# Side-chain changes in a minibinder against protein-L-isoaspartate O-methyltransferase

A surface that places aromatic and aliphatic side chains beside charged ones poses a double problem: a binder has to cover the nonpolar groups while leaving nearby charges with water or a suitable partner. The site examined here, on a bacterial protein-L-isoaspartate O-methyltransferase, was such a surface.

Target sequence: MSRLVNNLIRNGYLTSDPVIDAFSNDDLASQAEADIPLPIGYGQTISQPLTVAFMLELLDPRRGQNILDVGSGSGWTTGLLAHIVGDNGSVVAMEKIVELCEFGKKNVAKFNFLKKGIVEFHCESANDGFAKKAPYDRILVSASVKEIPLAFKQQLSIGGKMVIPVENKIWYVEKESAENFKIEKFPGFAFVPFVTNSSKY

Starting minibinder, 86 residues: SELERKIKFARFMLLFVRNAYENESSMVREVYESFIEEYNYIMENFGGEMSPGQREYVLRMKRRADELYEAWLPQEAPRRARRRRQ

Modelled complex:
């Protein structure tokens, strides 16, 4: 387990028990130690594990939930989310870049999450979300958008939460009703742009 | 409570300020401004609700963030070095 993650837990920055448990898992932590290409484009300057920990605390994923993980990259966030939701939950992981998607599948397969049916990977654009498994209790996005895709808003459950980089900010989005969203914005975070089929994003 | 949640995430933003400062990040200003936005939101919307202990804690976080930012400002030499290399 990384020194950073230990400090986050020991000093009370992480307070969600499912998130703390996921970060305390040594097998998942060893994956973070590898030179894993995650789609976080924040220069040389912000710790990727710190950023993921912050995003997961905002997202507040829970056991049994159905989660969409967009821009899953190496599969690290997918593995953490799968551990959190457990055997009765699900994670749909989407990564358009085929080589990253295959790498993420391989990494997640080490934990049997694919075999157990907790995780399914789709090596395709998430521009339209993934309607077949919607609605989602949680949506995590690890690539920046210019605006939140309509499909993500539509596929988020009422009471659901989304954490998504919009330009240079991390946005927390809570769906209060079909048409009403609570939004909190955290400047100072740059991510690799979200890649779509049409370049509209 | 919502106040406790906002204090938690302000504290997390302070950690980003410290991390950016320690790693000589070009983004120290941006994460500092993010902390200040959270701080201002707390003071503007929860100032009457805070216990004396919560208020002192939030003020202490602000002092620490300001110390880091002020220590960083003289180190902005990378921006001047960039201009000279252009």

Each step compared a variant with the reference, the best design up to that point, from which it was made. All structures and binding outcomes were computed predictions, and none was measured.

## The middle of helix 1 and its surroundings

Step 1 predicted that, should F16P+E30Q be adopted, the target would be held far more weakly. Binder Phe16 had lain against target Ile46, Leu50, Thr51, Phe54 and Phe189, whereas proline reached only the two phenylalanines in a shifted pose. Binder position 30 made little contact either way. Proline's small size and disruption of helical hydrogen bonding were the likelier cause, although F16P was not tested alone.

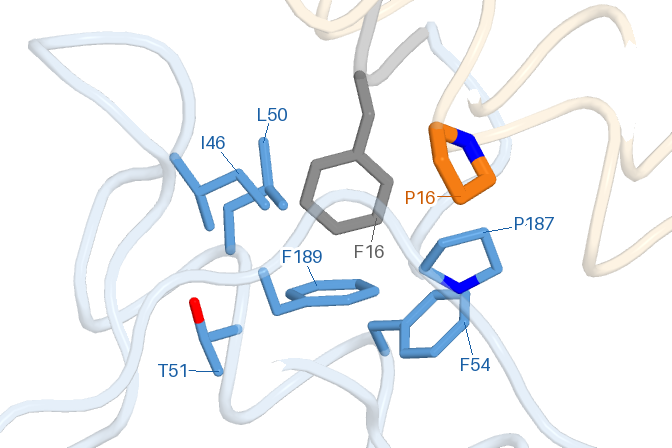
F16P beside target Leu50, Phe54 and Phe189, with the old side chain gray, the new one orange and target residues blue. Dashes in these pictures mark polar contacts in a single prediction; the discussion ignores those that don't recur across predictions.

In step 2, computed scoring placed F12D+R29Q far below the reference. Binder Phe12 had contacted target Tyr13, Leu14, Leu50, Ala53, Phe54 and Glu57, while binder Arg29 had no consistent partner. The variant could not be positioned reliably, plausibly because a carboxylate suited this mostly nonpolar patch poorly.

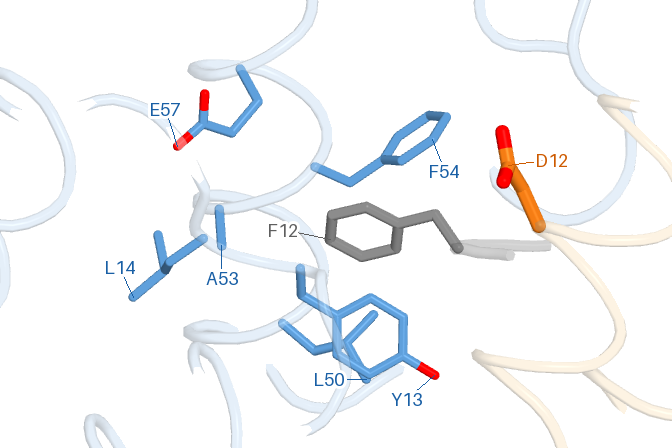
F12D beside target Tyr13, Phe54 and Glu57.

Step 3, N19F+A20T+S34F, was predicted to give a much worse binder. Binder Asn19 had rested on target Leu50, Ala20 had grazed target Thr45, and Ser34 had met target Pro187. Two added rings may have crowded the interface, but no dependable pose was available to show it.

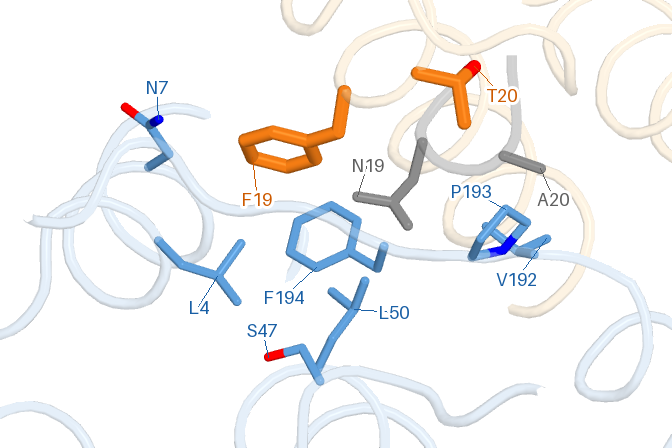
N19F and A20T with target Ser47, Leu50 and Phe194.

Were F12D adopted alone, step 4 predicted, the hold on the target would be far weaker. Again no reliable pose emerged, so this change sufficed without R29Q. Removing the ring and bringing a negative charge near target Glu57 probably both contributed.

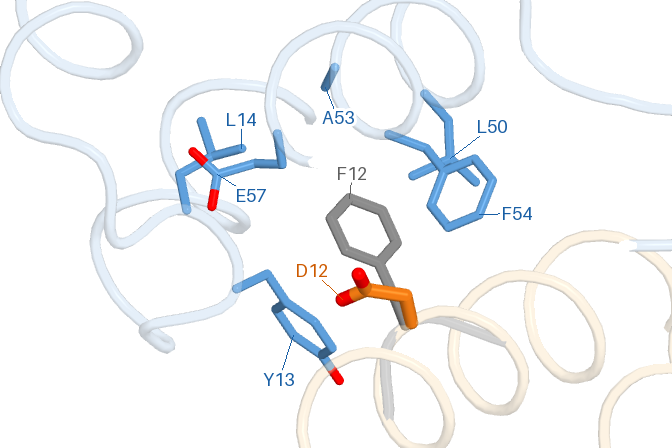
F12D laid onto the earlier pose, with target Tyr13, Phe54 and Glu57.

The prediction for step 5 put R5V+F12L+M27Q far below the reference. In a shifted pose, binder Leu12 touched only target Phe54 and Leu58. Binder Val5 lacked arginine's salt bridge to target Glu184, and Gln27 merely brushed target Gly188, where methionine had packed. Reduced nonpolar coverage was a plausible cause, but the three effects could not be separated.

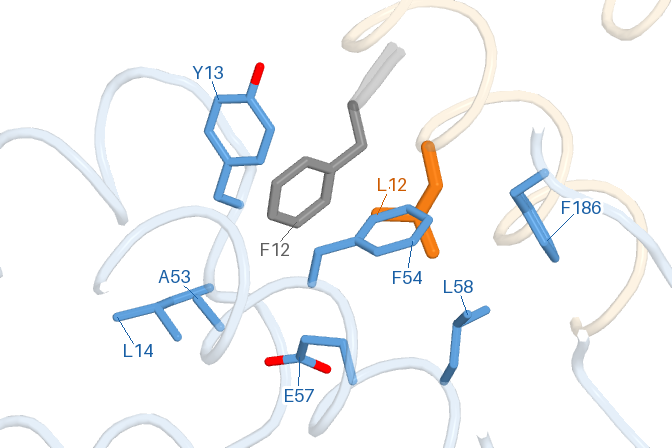
F12L among target Tyr13, Phe54 and Leu58.

Step 6 marked M13L+L15V+S25N as a much poorer binder in prediction. The pose moved, and binder Leu13 lost methionine's contacts with target Phe54, Phe186 and Phe189. Binder Val15 kept target Tyr13 but not Leu50, and binder Asn25 lacked serine's hydrogen bond to target Thr45. Together, these conservative changes appeared to thin the interface in several places.

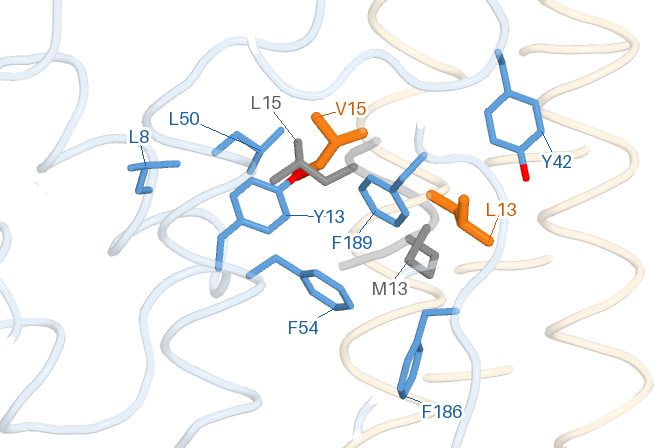
L15V and M13L with target Tyr13, Leu50, Phe54 and Phe186.

With L15Y+A20W, in step 7, the target was expected to be held more weakly. Binder Tyr15 kept leucine's partners, while Trp20 reached target Ile40 and Ile46 and hydrogen-bonded to the Gly188 backbone. However, binder Ser25 lost target Thr45, and binder Met13 lost target Phe189. The added bulk may have displaced more useful contacts than it supplied.

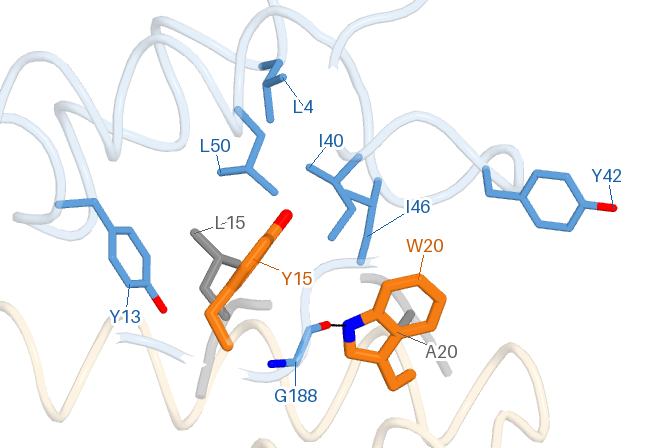
L15Y and A20W with target Tyr13, Ile40, Ile46 and Gly188.

Step 8 placed F9A about level with the reference in predicted binding, and it was not kept. Binder Phe9 had covered target Phe54, Glu57 and Leu58, whereas alanine met Phe54 and Phe186. New contacts nearby, including binder Arg5 against target Tyr172, may have offset the missing ring.

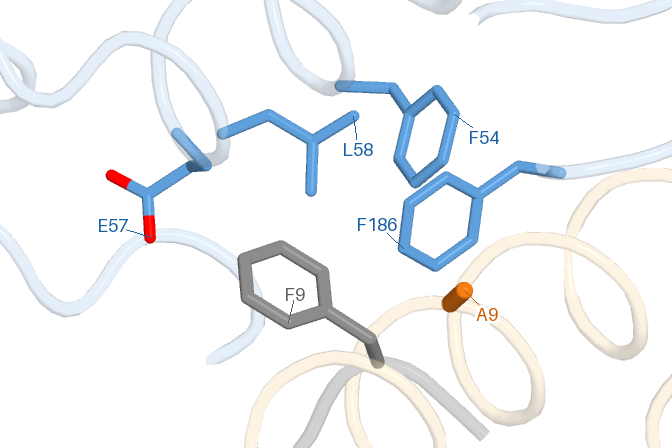
F9A beside target Phe54, Glu57, Leu58 and Phe186.

Step 9, F12D+F16W, gave a much worse predicted binder. Both phenylalanines that had shared target Leu50 and Phe54 were replaced, and no trustworthy pose resulted. Since F12D alone had done the same, this said little about tryptophan. The starting design remained the reference.

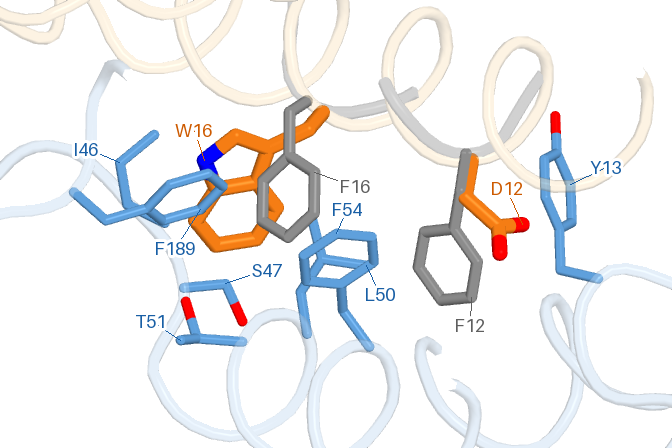
F16W and F12D laid onto the earlier pose, with target Tyr13, Leu50, Phe54 and Phe189.

## The target's strands and the adjoining nonpolar patch

Step 10 predicted that, should R5Q+E38K be adopted, the target would be held more tightly, and both changes were carried forward. Binder Lys38 kept glutamate's contact with target Phe186, adding a salt bridge to Glu184 and a hydrogen bond to the Lys185 backbone. Binder Gln5 gave up arginine's bridge to target Glu184 but removed a positive charge near target Lys182. The pair seemed to match the strand's charges better, though neither change was isolated.

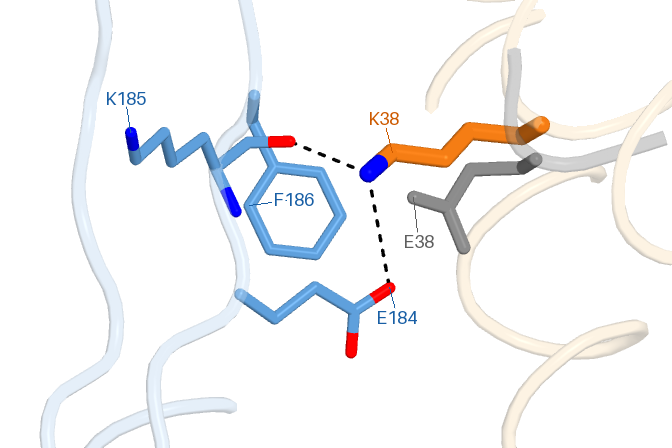
E38K beside target Glu184, Lys185 and Phe186.

In step 11, computed scoring placed F9R below the new reference. Binder Arg9 formed a salt bridge with target Glu184 but left Phe54 and Glu57. The pose shifted, and binder Arg11 lost target Asn11 and Tyr13. Because alanine had been tolerated earlier, the long charged side chain was a likelier problem than the absent ring.

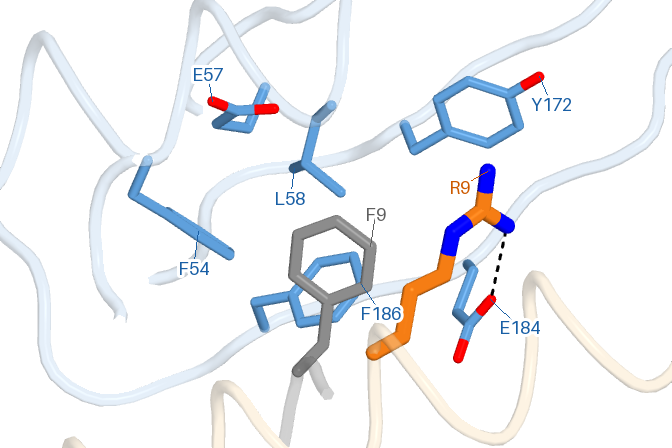
F9R with target Phe54, Tyr172, Glu184 and Phe186.

Step 12, F12Y+V31T+S34Y, was modelled as a far worse binder. Binder Tyr12 hydrogen-bonded to the backbone of target Tyr13 but lost Leu14 and Leu50. On helix 2, Thr31 met target Pro187 instead of Gly188, and Tyr34 hydrogen-bonded to target Glu184. The new polar contacts apparently did not repay the lost packing, which included binder Phe16 against target Leu50.

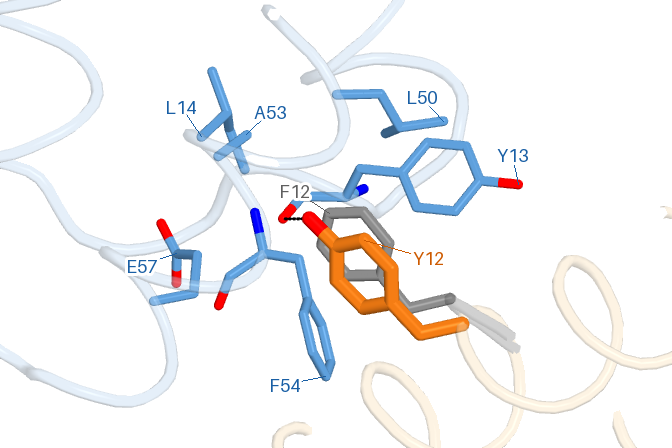
F12Y among target Tyr13, Leu14, Leu50 and Phe54.

With K6D, in step 13, a tighter hold on the target was predicted, and the change joined the reference. Binder Lys6 had paired with target Glu184, whereas aspartate paired with Lys182 despite lying near that glutamate. The pose shifted, bringing binder Gln5 into hydrogen bonds with target Tyr172 and Glu174, while binder Lys8 lost its bonds to target Thr15 and Glu57. Closer engagement of the strands seemed to outweigh those losses.

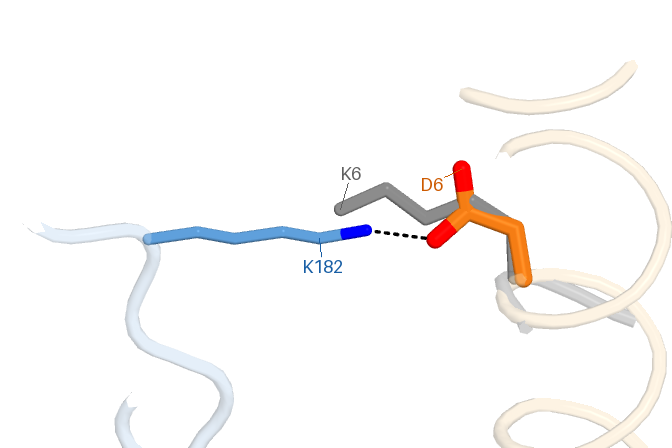
K6D beside target Lys182, with the old binder laid onto the new pose.

## Helix 1 against target Phe54, Phe186 and neighbouring residues

The prediction for step 14 ranked M13W+N23S below the reference. Binder Met13 had lain against target Glu184 and Phe186, while tryptophan hydrogen-bonded to Glu184 and spread over Lys185, Phe186 and Pro187. Binder Ser23 lost asparagine's contact with target Thr45. The large indole may have driven the accompanying shift, which took binder Phe16 off target Tyr13.

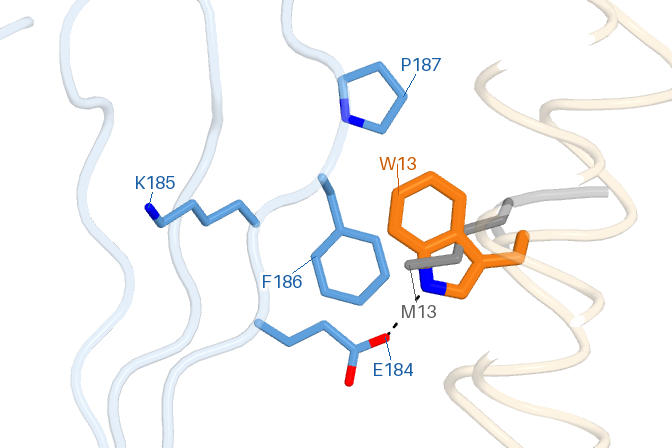
M13W along target Glu184, Lys185, Phe186 and Pro187.

Step 15 marked F12I as a worse binder in prediction. Binder Phe12 had touched target Tyr13, Phe54 and Glu57, whereas isoleucine met Phe54 and Phe186. Nonpolar character alone was evidently insufficient, perhaps because a β-branched side chain lacks the ring's flat reach and suits a helix less well.

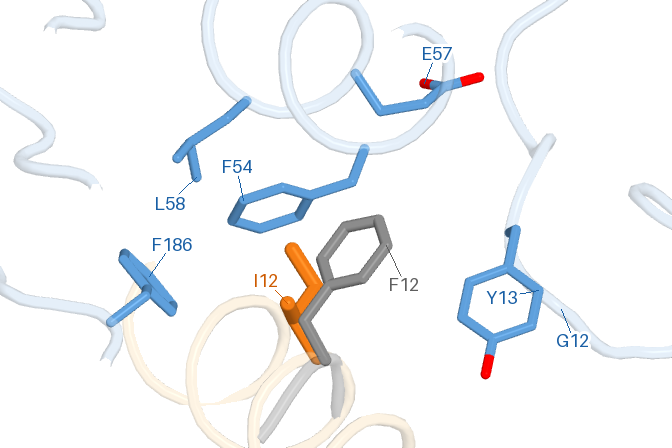
F12I with target Tyr13, Phe54, Glu57 and Phe186.

Were M13A+F16L+A20H adopted, step 16 predicted, the target would be held more tightly, and all three were carried forward. Binder Ala13 only grazed target Phe186, Leu16 sat against target Phe54, Phe186 and Phe189, and His20 added a hydrogen bond to the backbone of target Gly188. Binder Phe12 left target Tyr13 and gained Leu58 and Phe186. The two smaller side chains may have let the helix settle against the target's rings, but no single change could be credited.

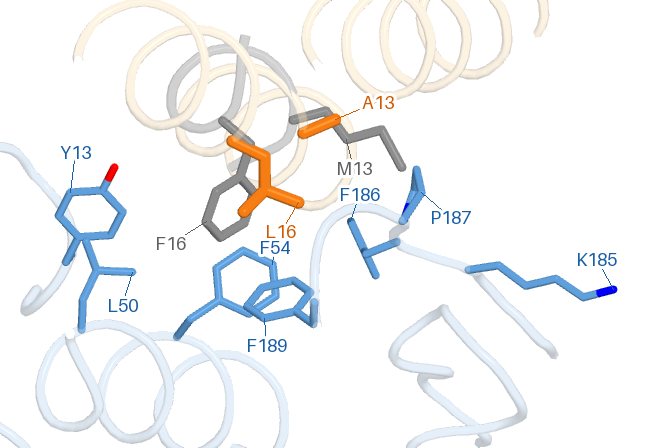
F16L and M13A with target Phe54, Phe186 and Phe189.

Step 17 placed D6E about level with the reference in predicted binding, so aspartate stayed. Binder Glu6 kept both the bridge to target Lys182 and the proximity to Glu184, although binder Lys38 lost some strand contacts. Charge appeared to matter more than length at position 6.

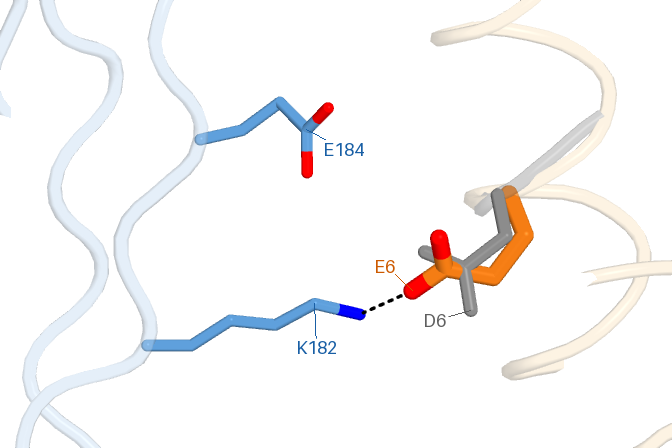
D6E beside target Lys182 and Glu184.

## The whole interface

The best design overall carried R5Q+K6D+M13A+F16L+A20H+E38K. It was predicted to bind far better than the start, with a confidently modelled interface.

Final sequence: SELEQDIKFARFALLLVRNHYENESSMVREVYESFIEKYNYIMENFGGEMSPGQREYVLRMKRRADELYEAWLPQEAPRRARRRRQ

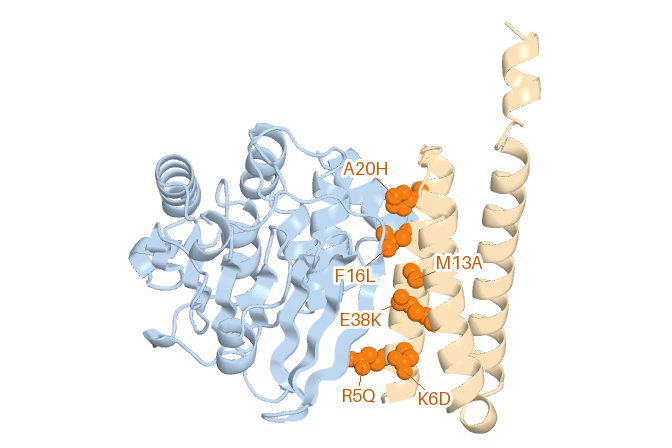
The final complex, with the target pale blue, the binder pale orange and side chains that differ from the start as orange spheres.

The predictions favored a nonpolar centre on helix 1, facing target Phe54, Leu58, Phe186 and Phe189. Phenylalanine at binder position 12 was the clearest preference: aspartate and isoleucine each ranked lower alone, and leucine and tyrosine did so in combinations. Leucine served at position 16 when accompanied by a small Ala13 and a hydrogen-bonding His20. Position 9 accepted phenylalanine or alanine.

Along the target's strands, the predictions favored an acidic side chain at binder position 6 facing target Lys182, together with a neutral, polar Gln5 and a Lys38 that bridged to target Glu184. They disfavored negative charge at binder position 12 and arginine at 9. On the weaker evidence of combined changes, they also argued against proline at 16 and large rings at 13, 19, 20 or 34, and against hydrogen bonds gained at the expense of the central packing.